The target is a DUF6883 domain-containing protein from Leptonema.

Target sequence: MNSPAKLPYGDRARIDDSKITDYLLSLSHPVGSGKARFFLALGYDTESLKASLLSLAIAGEVVHHEVSPYGEKYVVDGTIVSPRSKEAYIRTVWIIDRGEKWPRLVTAHPQEAK

Starting minibinder sequence: NNKFKLSKKEFEDLLLDLEEVGKYVVDSKKDLKKFFKLLEIVRKESKNAKEALKQMIDLAKKVLKKTKSPIKKQVIEIMISALEMLLAAQ

Predicted structure:
Amino acid sequence: MNSPAKLPYGDRARIDDSKITDYLLSLSHPVGSGKARFFLALGYDTESLKASLLSLAIAGEVVHHEVSPYGEKYVVDGTIVSPRSKEAYIRTVWIIDRGEKWPRLVTAHPQEAK
Amino acid sequence: NNKFKLSKKEFEDLLLDLEEVGKYVVDSKKDLKKFFKLLEIVRKESKNAKEALKQMIDLAKKVLKKTKSPIKKQVIEIMISALEMLLAAQ
């Protein structure tokens, strides 16, 4: 399977604000609270996390790409520098939904650096 | 009656999240195929979803015990927590 080196249209990537506020930074989300603890411990707020993840959409490396009738999924890895000046290696998942042009964020989690 | 207040898109995104975490933390190709089969049962919201979630949790706990990486341990613990919350909603 041939994967592009970079996320297609990464400079046009979208992150729904609710993905940040209601999932990735929500300590009350029944499924996402562990991720929230991780990102909050790095000092992220809504705007800084969104900025870091959008930067990763541009600069990160596609490590997996999957094409299906329902859309195209891209796994993008890279380093972010948090508001507390800590480096973290992050795996992000993006999808270009069927019938859409631009990738949107599905999720992010810590990843072991190479 | 759905106990989660997740939209269809949010549910699908959660399952994609779990799929990618499984690929990261589950080393055995056989176990990974089992993980994906169980995840598909959950995605279809079948009568077997509760049992599938229990088996996914058991697999994830097995993987956690064998994992030495602190970062991978954290990701596996996040996955187990997510699976346990989905199970509680069944």
């Amino acid at each position: 399977m041939n994967s592009p080196a970079k996320l297609p249209y990464g400079d046009r990537a979208r992150i729904d604000d609710s993905k940040i506020t209601d999932y990735l930074l929500s300590l009350s989300h029944p499924v996402g609270s562990g991720k929230a603890r991780f990102f909050l411990a790095l000092g992220y707020d809504t705007e800084s996390l969104k900025a870091s993840l959008l930067s990763l959409a541009i600069a990160g490396e596609v490590v997996h790409h999957e094409v299906s009738p329902y859309g195209e999924k891209y796994v993008v890895d890279g380093t972010i520098v948090s508001p507390r000046s800590k480096e973290a290696y992050i795996r992000t998942v993006w999808i270009i939904d069927r019938g859409e042009k631009w990738p949107r964020l599905v999720t992010a989690h810590p990843q072991e650096a190479k | 009656n759905n106990k989660f207040k997740l939209s269809k898109k949010e549910f699908e995104d959660l399952l994609l999240d779990l799929e990618e975490v499984g690929k990261y933390v589950v080393d055995s190709k056989k176990d990974l195929k089992k993980f994906f089969k169980l995840l598909e049962i959950v995605r279809k919201e079948s009568k077997n979803a509760k049992e599938a979630l229990k088996q996914m949790i058991d697999l994830a706990k097995k993987v956690l015990k064998k994992t030495k990486s602190p970062i991978k341990k954290q990701v596996i613990e996040i996955m187990i927590s997510a699976l346990e919350m989905l199970l509680a909603a069944q």

All structures and outcomes here are computed predictions, and none has been measured in an experiment.

The first mutant carries V21N, in helix 1 of the binder, where Val21 rests against the target's His109. When it comes to this substitution, predicted binding stays about where it was. Asn21 hydrogen-bonds to His109, while the binder's Val75 loses its packing against target Pro110. The gain and losses may roughly cancel, and the starting design remains the incumbent, the best design so far.

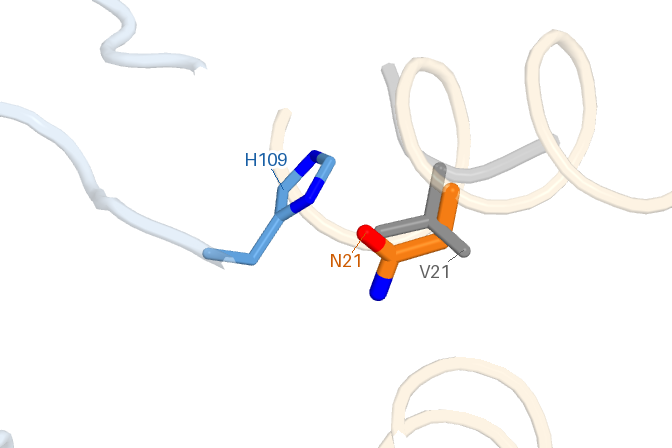
V21N beside target His109, with the old side chain in gray, the new one in orange and target residues in blue. The close-ups each come from a single predicted structure, whose polar contacts are dashed; the discussion ignores those that don't recur across predictions.

D13N alters the binder's Asp13, a helix 1 residue that forms salt bridges with target Lys19 and Arg104 and touches Val106. Predicted affinity declines from that of the incumbent. The mutant cannot be placed reliably on the target, so its contacts are unknown. Asparagine is close to aspartate in size but neutral, which suggests that the negative charge matters.

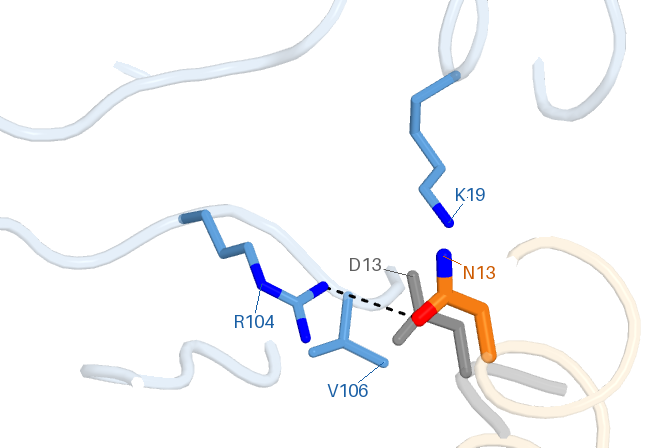
D13N with target Lys19, Arg104 and Val106.

E20R reverses a charge on binder helix 1, where Glu20 lies against target Lys73, Val75 and Val93 and forms a salt bridge with the lysine. Modelled affinity after E20R stands below that of the incumbent. No dependable bound arrangement emerges. A likely reason is that arginine brings a positive charge to a spot where Lys73 favors a negative one.

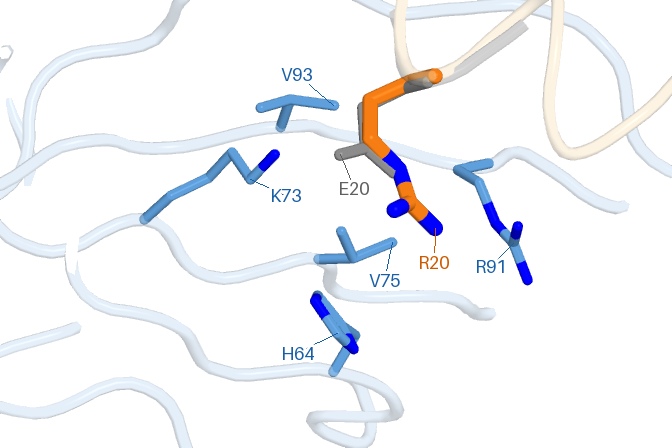
E20R among target His64, Lys73, Val75, Arg91 and Val93.

On binder helix 4, Q74W replaces a glutamine that only grazes target Phe38 and Pro110. The prediction places this mutant about level with the incumbent, so it is set aside. Trp74 packs against target Gly34, Lys35 and Pro110. Elsewhere, binder Lys9 gains a salt bridge to target Asp16, and binder Val75 loses its contact with Pro110. The large ring may redistribute packing more than it improves it.

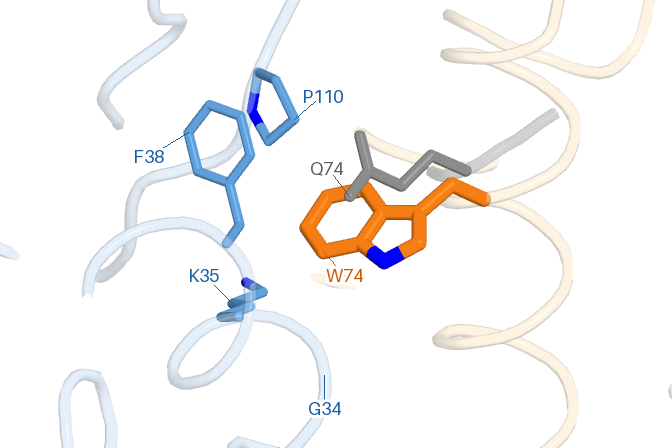
Q74W with target Gly34, Lys35, Phe38 and Pro110.

Y24H changes the binder's Tyr24 in helix 1, which packs against target Gln111 and hydrogen-bonds to it and to the backbone of Glu112. The substitution is predicted to be roughly neutral for binding, and the incumbent stays. His24 preserves the interactions with Gln111 but gives up the backbone bond, which therefore seems to contribute little.

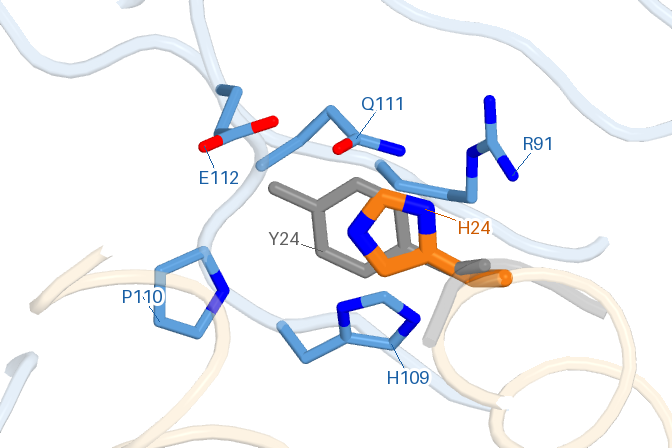
Y24H with target Arg91, His109, Pro110, Gln111 and Glu112.

M85L exchanges one hydrophobic side chain for another in binder helix 4, where Met85 sits against target Pro30 and Val31. If you make this substitution, predicted binding goes up. Leu85 touches the same residues, and binder Glu12 picks up a contact with target Tyr70. Leucine is less flexible than methionine and may cost less to hold against this nonpolar patch, though the distant contact could also help. The M85L mutant becomes the incumbent.

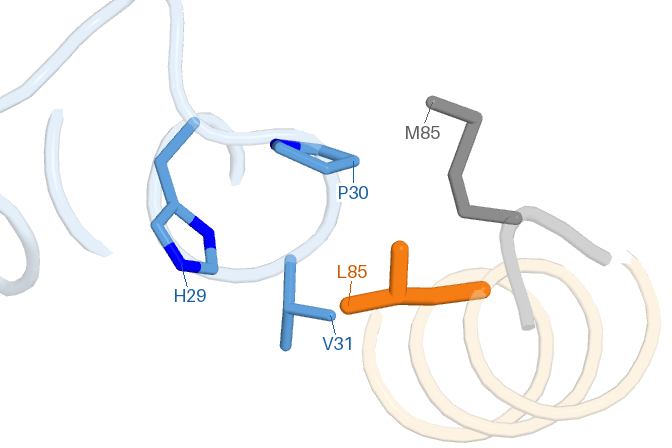
M85L beside target His29, Pro30 and Val31.

E20K is made on this new background, in which binder Glu20 forms salt bridges with target Lys73 and Arg91, touches Val75 and Val93, and lies near the like-charged Glu66. With lysine here, computed binding gets much worse. The model finds no trustworthy placement for the mutant. As with arginine, the probable cause is that attraction to the target's basic residues turns into repulsion.

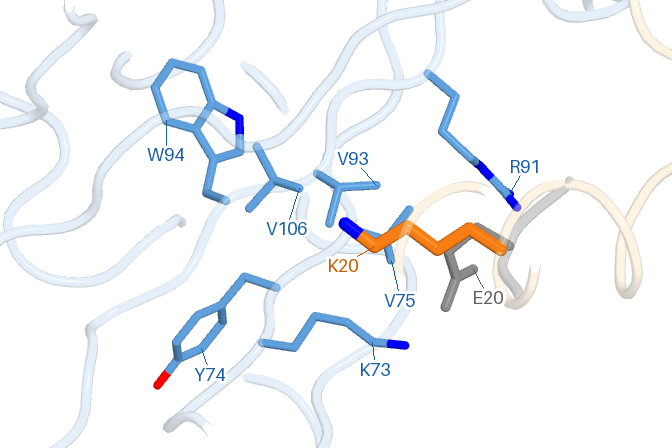
E20K laid onto the earlier design's pose, with target residues including Lys73, Val75, Arg91 and Val93.

D17Y puts an aromatic ring into binder helix 1, where Asp17 hydrogen-bonds to target Tyr23 and Thr107, packs against that threonine and forms a salt bridge with Lys35. The expected affinity marks a decline from the incumbent. Tyr17 lies against target Lys35, Thr107 and His109, but the hydrogen bonds and salt bridge vanish, as does the contact between binder Leu14 and target Val31. Added packing apparently cannot pay for the lost polar network.

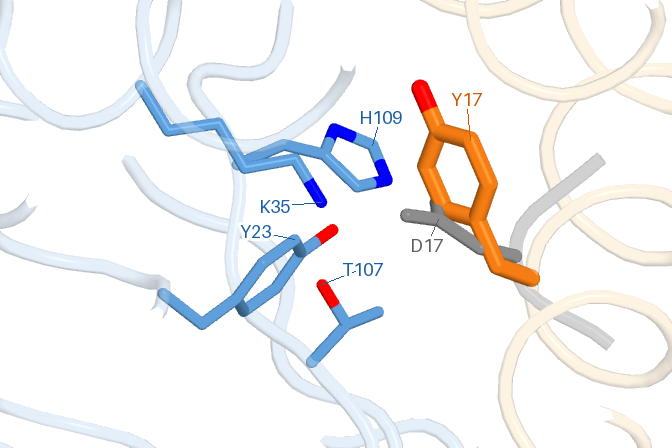
D17Y with target Tyr23, Lys35, Thr107 and His109.

K9R keeps the positive charge of binder Lys9, a helix 1 residue that leans on target Arg104 despite their like charges. Predicted affinity after K9R stands above that of the incumbent. Arg9 still lies against Arg104 and adds a salt bridge to target Asp97, plausibly because its longer side chain and broad guanidinium group reach the acid more easily. K9R is carried forward with M85L.

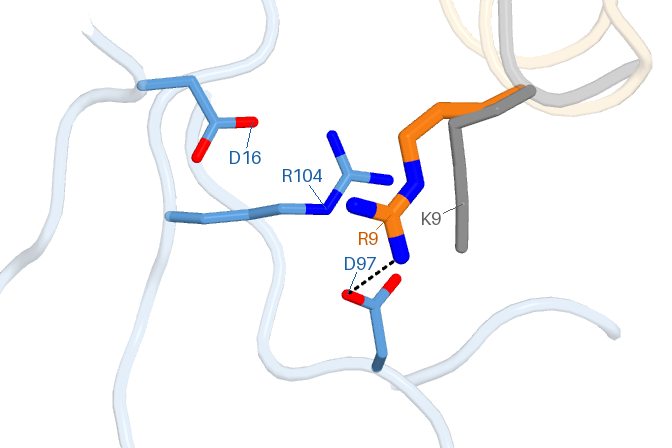
K9R with target Asp16, Asp97 and Arg104.

Q74R returns to binder Gln74 in helix 4, now in only faint contact with target Gly34, Phe38 and Pro110. The calculation puts the mutant roughly on a par with the incumbent, which is retained. Arg74 hydrogen-bonds to the backbone of Gly34 but also approaches target Arg37, so repulsion may offset the new bond.

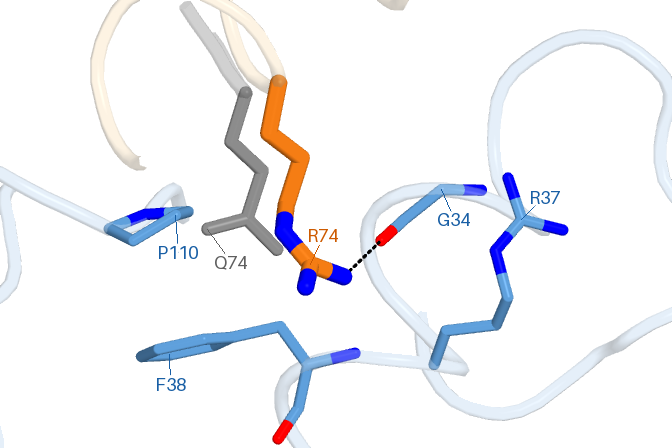
Q74R near target Gly34, Arg37, Phe38 and Pro110.

E20K comes up again, this time alongside K9R and M85L, with binder Glu20 salt-bridged to target Lys73 and packed against it, Val75 and Val93. The substitution is predicted to be strongly unfavorable for binding. Once more there is no reliable complex to inspect. A positive residue here has fared poorly on each background, which points to a local preference for the acid.

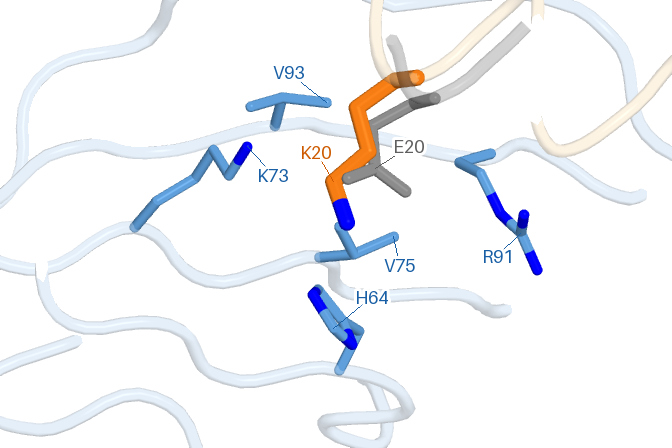
E20K among target His64, Lys73, Val75, Arg91 and Val93.

I78A shortens the binder's Ile78, which packs from helix 4 against target Gly34 and Lys35. If you make I78A, modelled binding drops sharply. Ala78 only brushes target Val31 and Lys35. Binder Lys23 also loses its salt bridge to target Glu66, and binder Leu85 its contact with target Pro30, so the effect may involve a wider shift in how the binder sits.

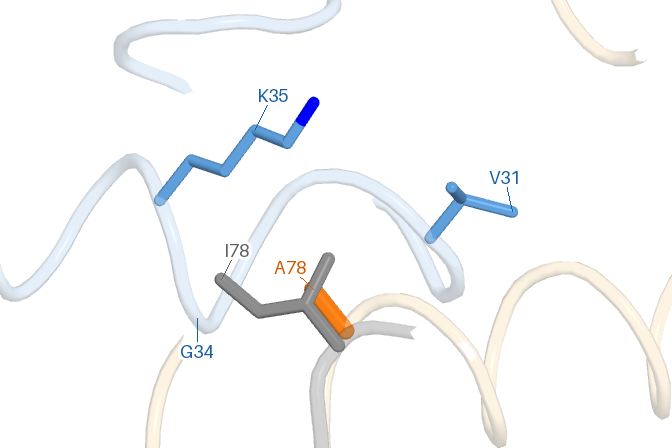
I78A with target Val31, Gly34 and Lys35.

I78W puts a much larger side chain in place of the same isoleucine, over target Gly34 and Lys35. For this mutant, predicted binding is about unchanged, and the incumbent holds. Trp78 hydrogen-bonds to target Tyr23 and the backbone of Val31, and packs against Val31 and Lys35. Meanwhile binder Leu14 and Val21 lose their contacts with target Val31 and His109, respectively, perhaps cancelling the gains.

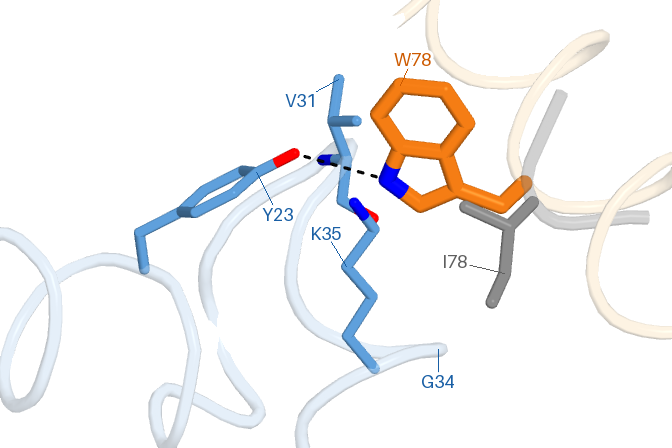
I78W with target Tyr23, Val31, Gly34 and Lys35.

I78D introduces a short acid where binder Ile78 meets target Gly34 and Lys35. Computed affinity shows no clear departure from the incumbent, so isoleucine stays. Asp78 makes only marginal contact with target Val31, Gly34 and Lys35, and these contacts do not explain why it fares so much better than alanine. Lost packing at this position alone is thus unlikely to account for the alanine result.

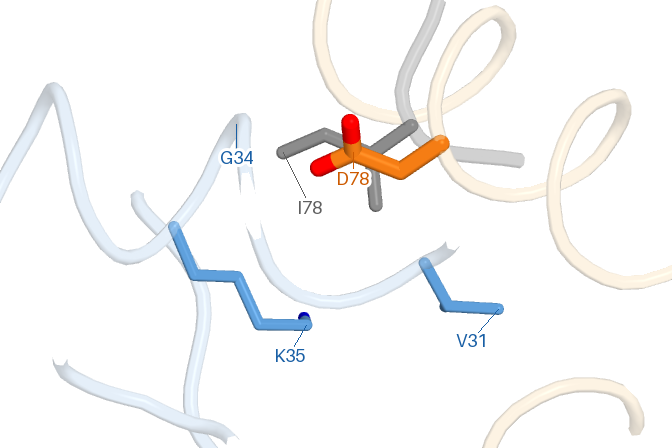
I78D with target Val31, Gly34 and Lys35.

D13K reverses the charge of binder Asp13, the helix 1 partner of target Lys19 and Arg104 that also rests on Val106. Predicted affinity after D13K stands far below that of the incumbent. No bound structure can be assigned with confidence. Taken with D13N, the result fits an electrostatic explanation: removing the negative charge forfeits attraction, and a positive charge probably adds repulsion.

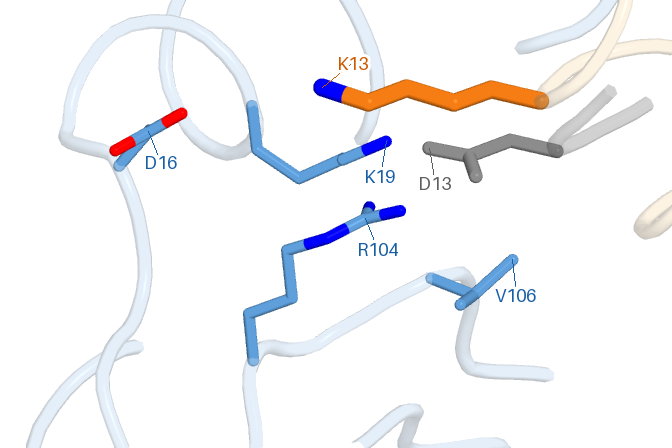
D13K with target Asp16, Lys19, Arg104 and Val106.

D17E adds a methylene group to binder Asp17, the helix 1 acid that engages target Tyr23, Lys35 and Thr107. The prediction places this mutant far above the incumbent, which it replaces. Glu17 keeps the hydrogen bonds to Tyr23 and Thr107, the salt bridge with Lys35 and the packing against Thr107. Binder Leu16 gains contact with target Ile95, while binder Leu14 and Ile78 lose theirs with target Val31 and Gly34, respectively. The extra reach may give the polar network better geometry, although the contacts alone do not explain so large a gain.

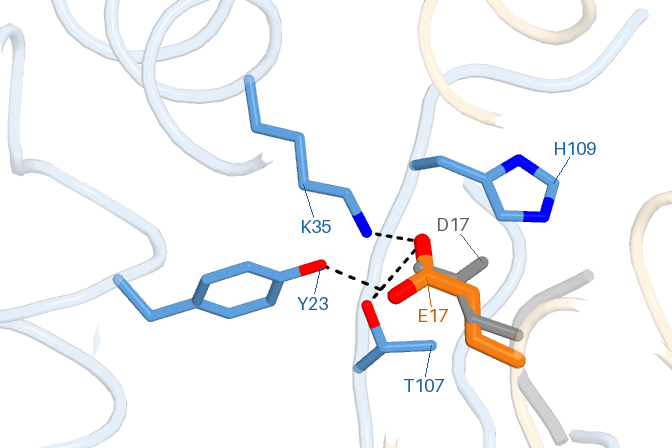
D17E with target Tyr23, Lys35, Thr107 and His109.

The best design overall is K9R+D17E+M85L. It is predicted to bind far better than the starting design, and its interface is modelled with confidence.

Final sequence: NNKFKLSKREFEDLLLELEEVGKYVVDSKKDLKKFFKLLEIVRKESKNAKEALKQMIDLAKKVLKKTKSPIKKQVIEIMISALELLLAAQ

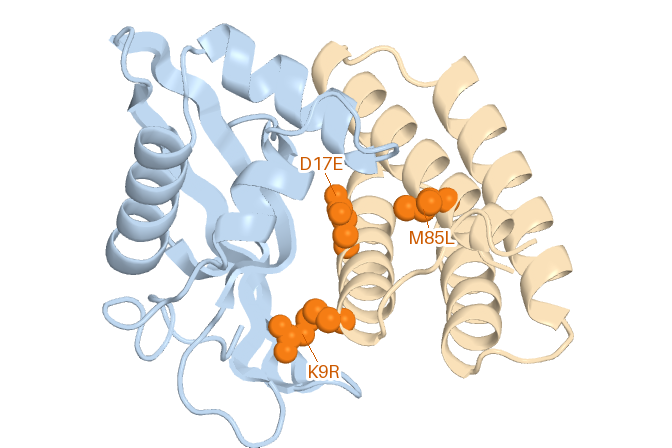
The whole final complex, with the target in pale blue, the binder in pale orange and the side chains of K9R+D17E+M85L as orange spheres.

Against this target, the predictions favor a binder whose helix 1 presents acids at positions 13, 17 and 20. Binder Asp13 pairs with target Lys19 and Arg104, and binder Glu20 with target Lys73. Position 17 faces target Tyr23, Lys35 and Thr107, and does much better with glutamate than with aspartate. At position 9, arginine, which reaches target Asp97, is preferred to lysine. On helix 4, leucine at position 85 suits the target's Pro30 and Val31 better than methionine does.

The models disfavor positive residues at binder positions 13 and 20, asparagine at 13, tyrosine at 17 and alanine at 78, although position 78 accepts isoleucine, tryptophan and aspartate about equally. The substitutions tried at positions 21, 24 and 74 make little predicted difference, even when they add contacts. The predicted gains all come from conservative substitutions that keep a side chain's chemistry and adjust its length or shape.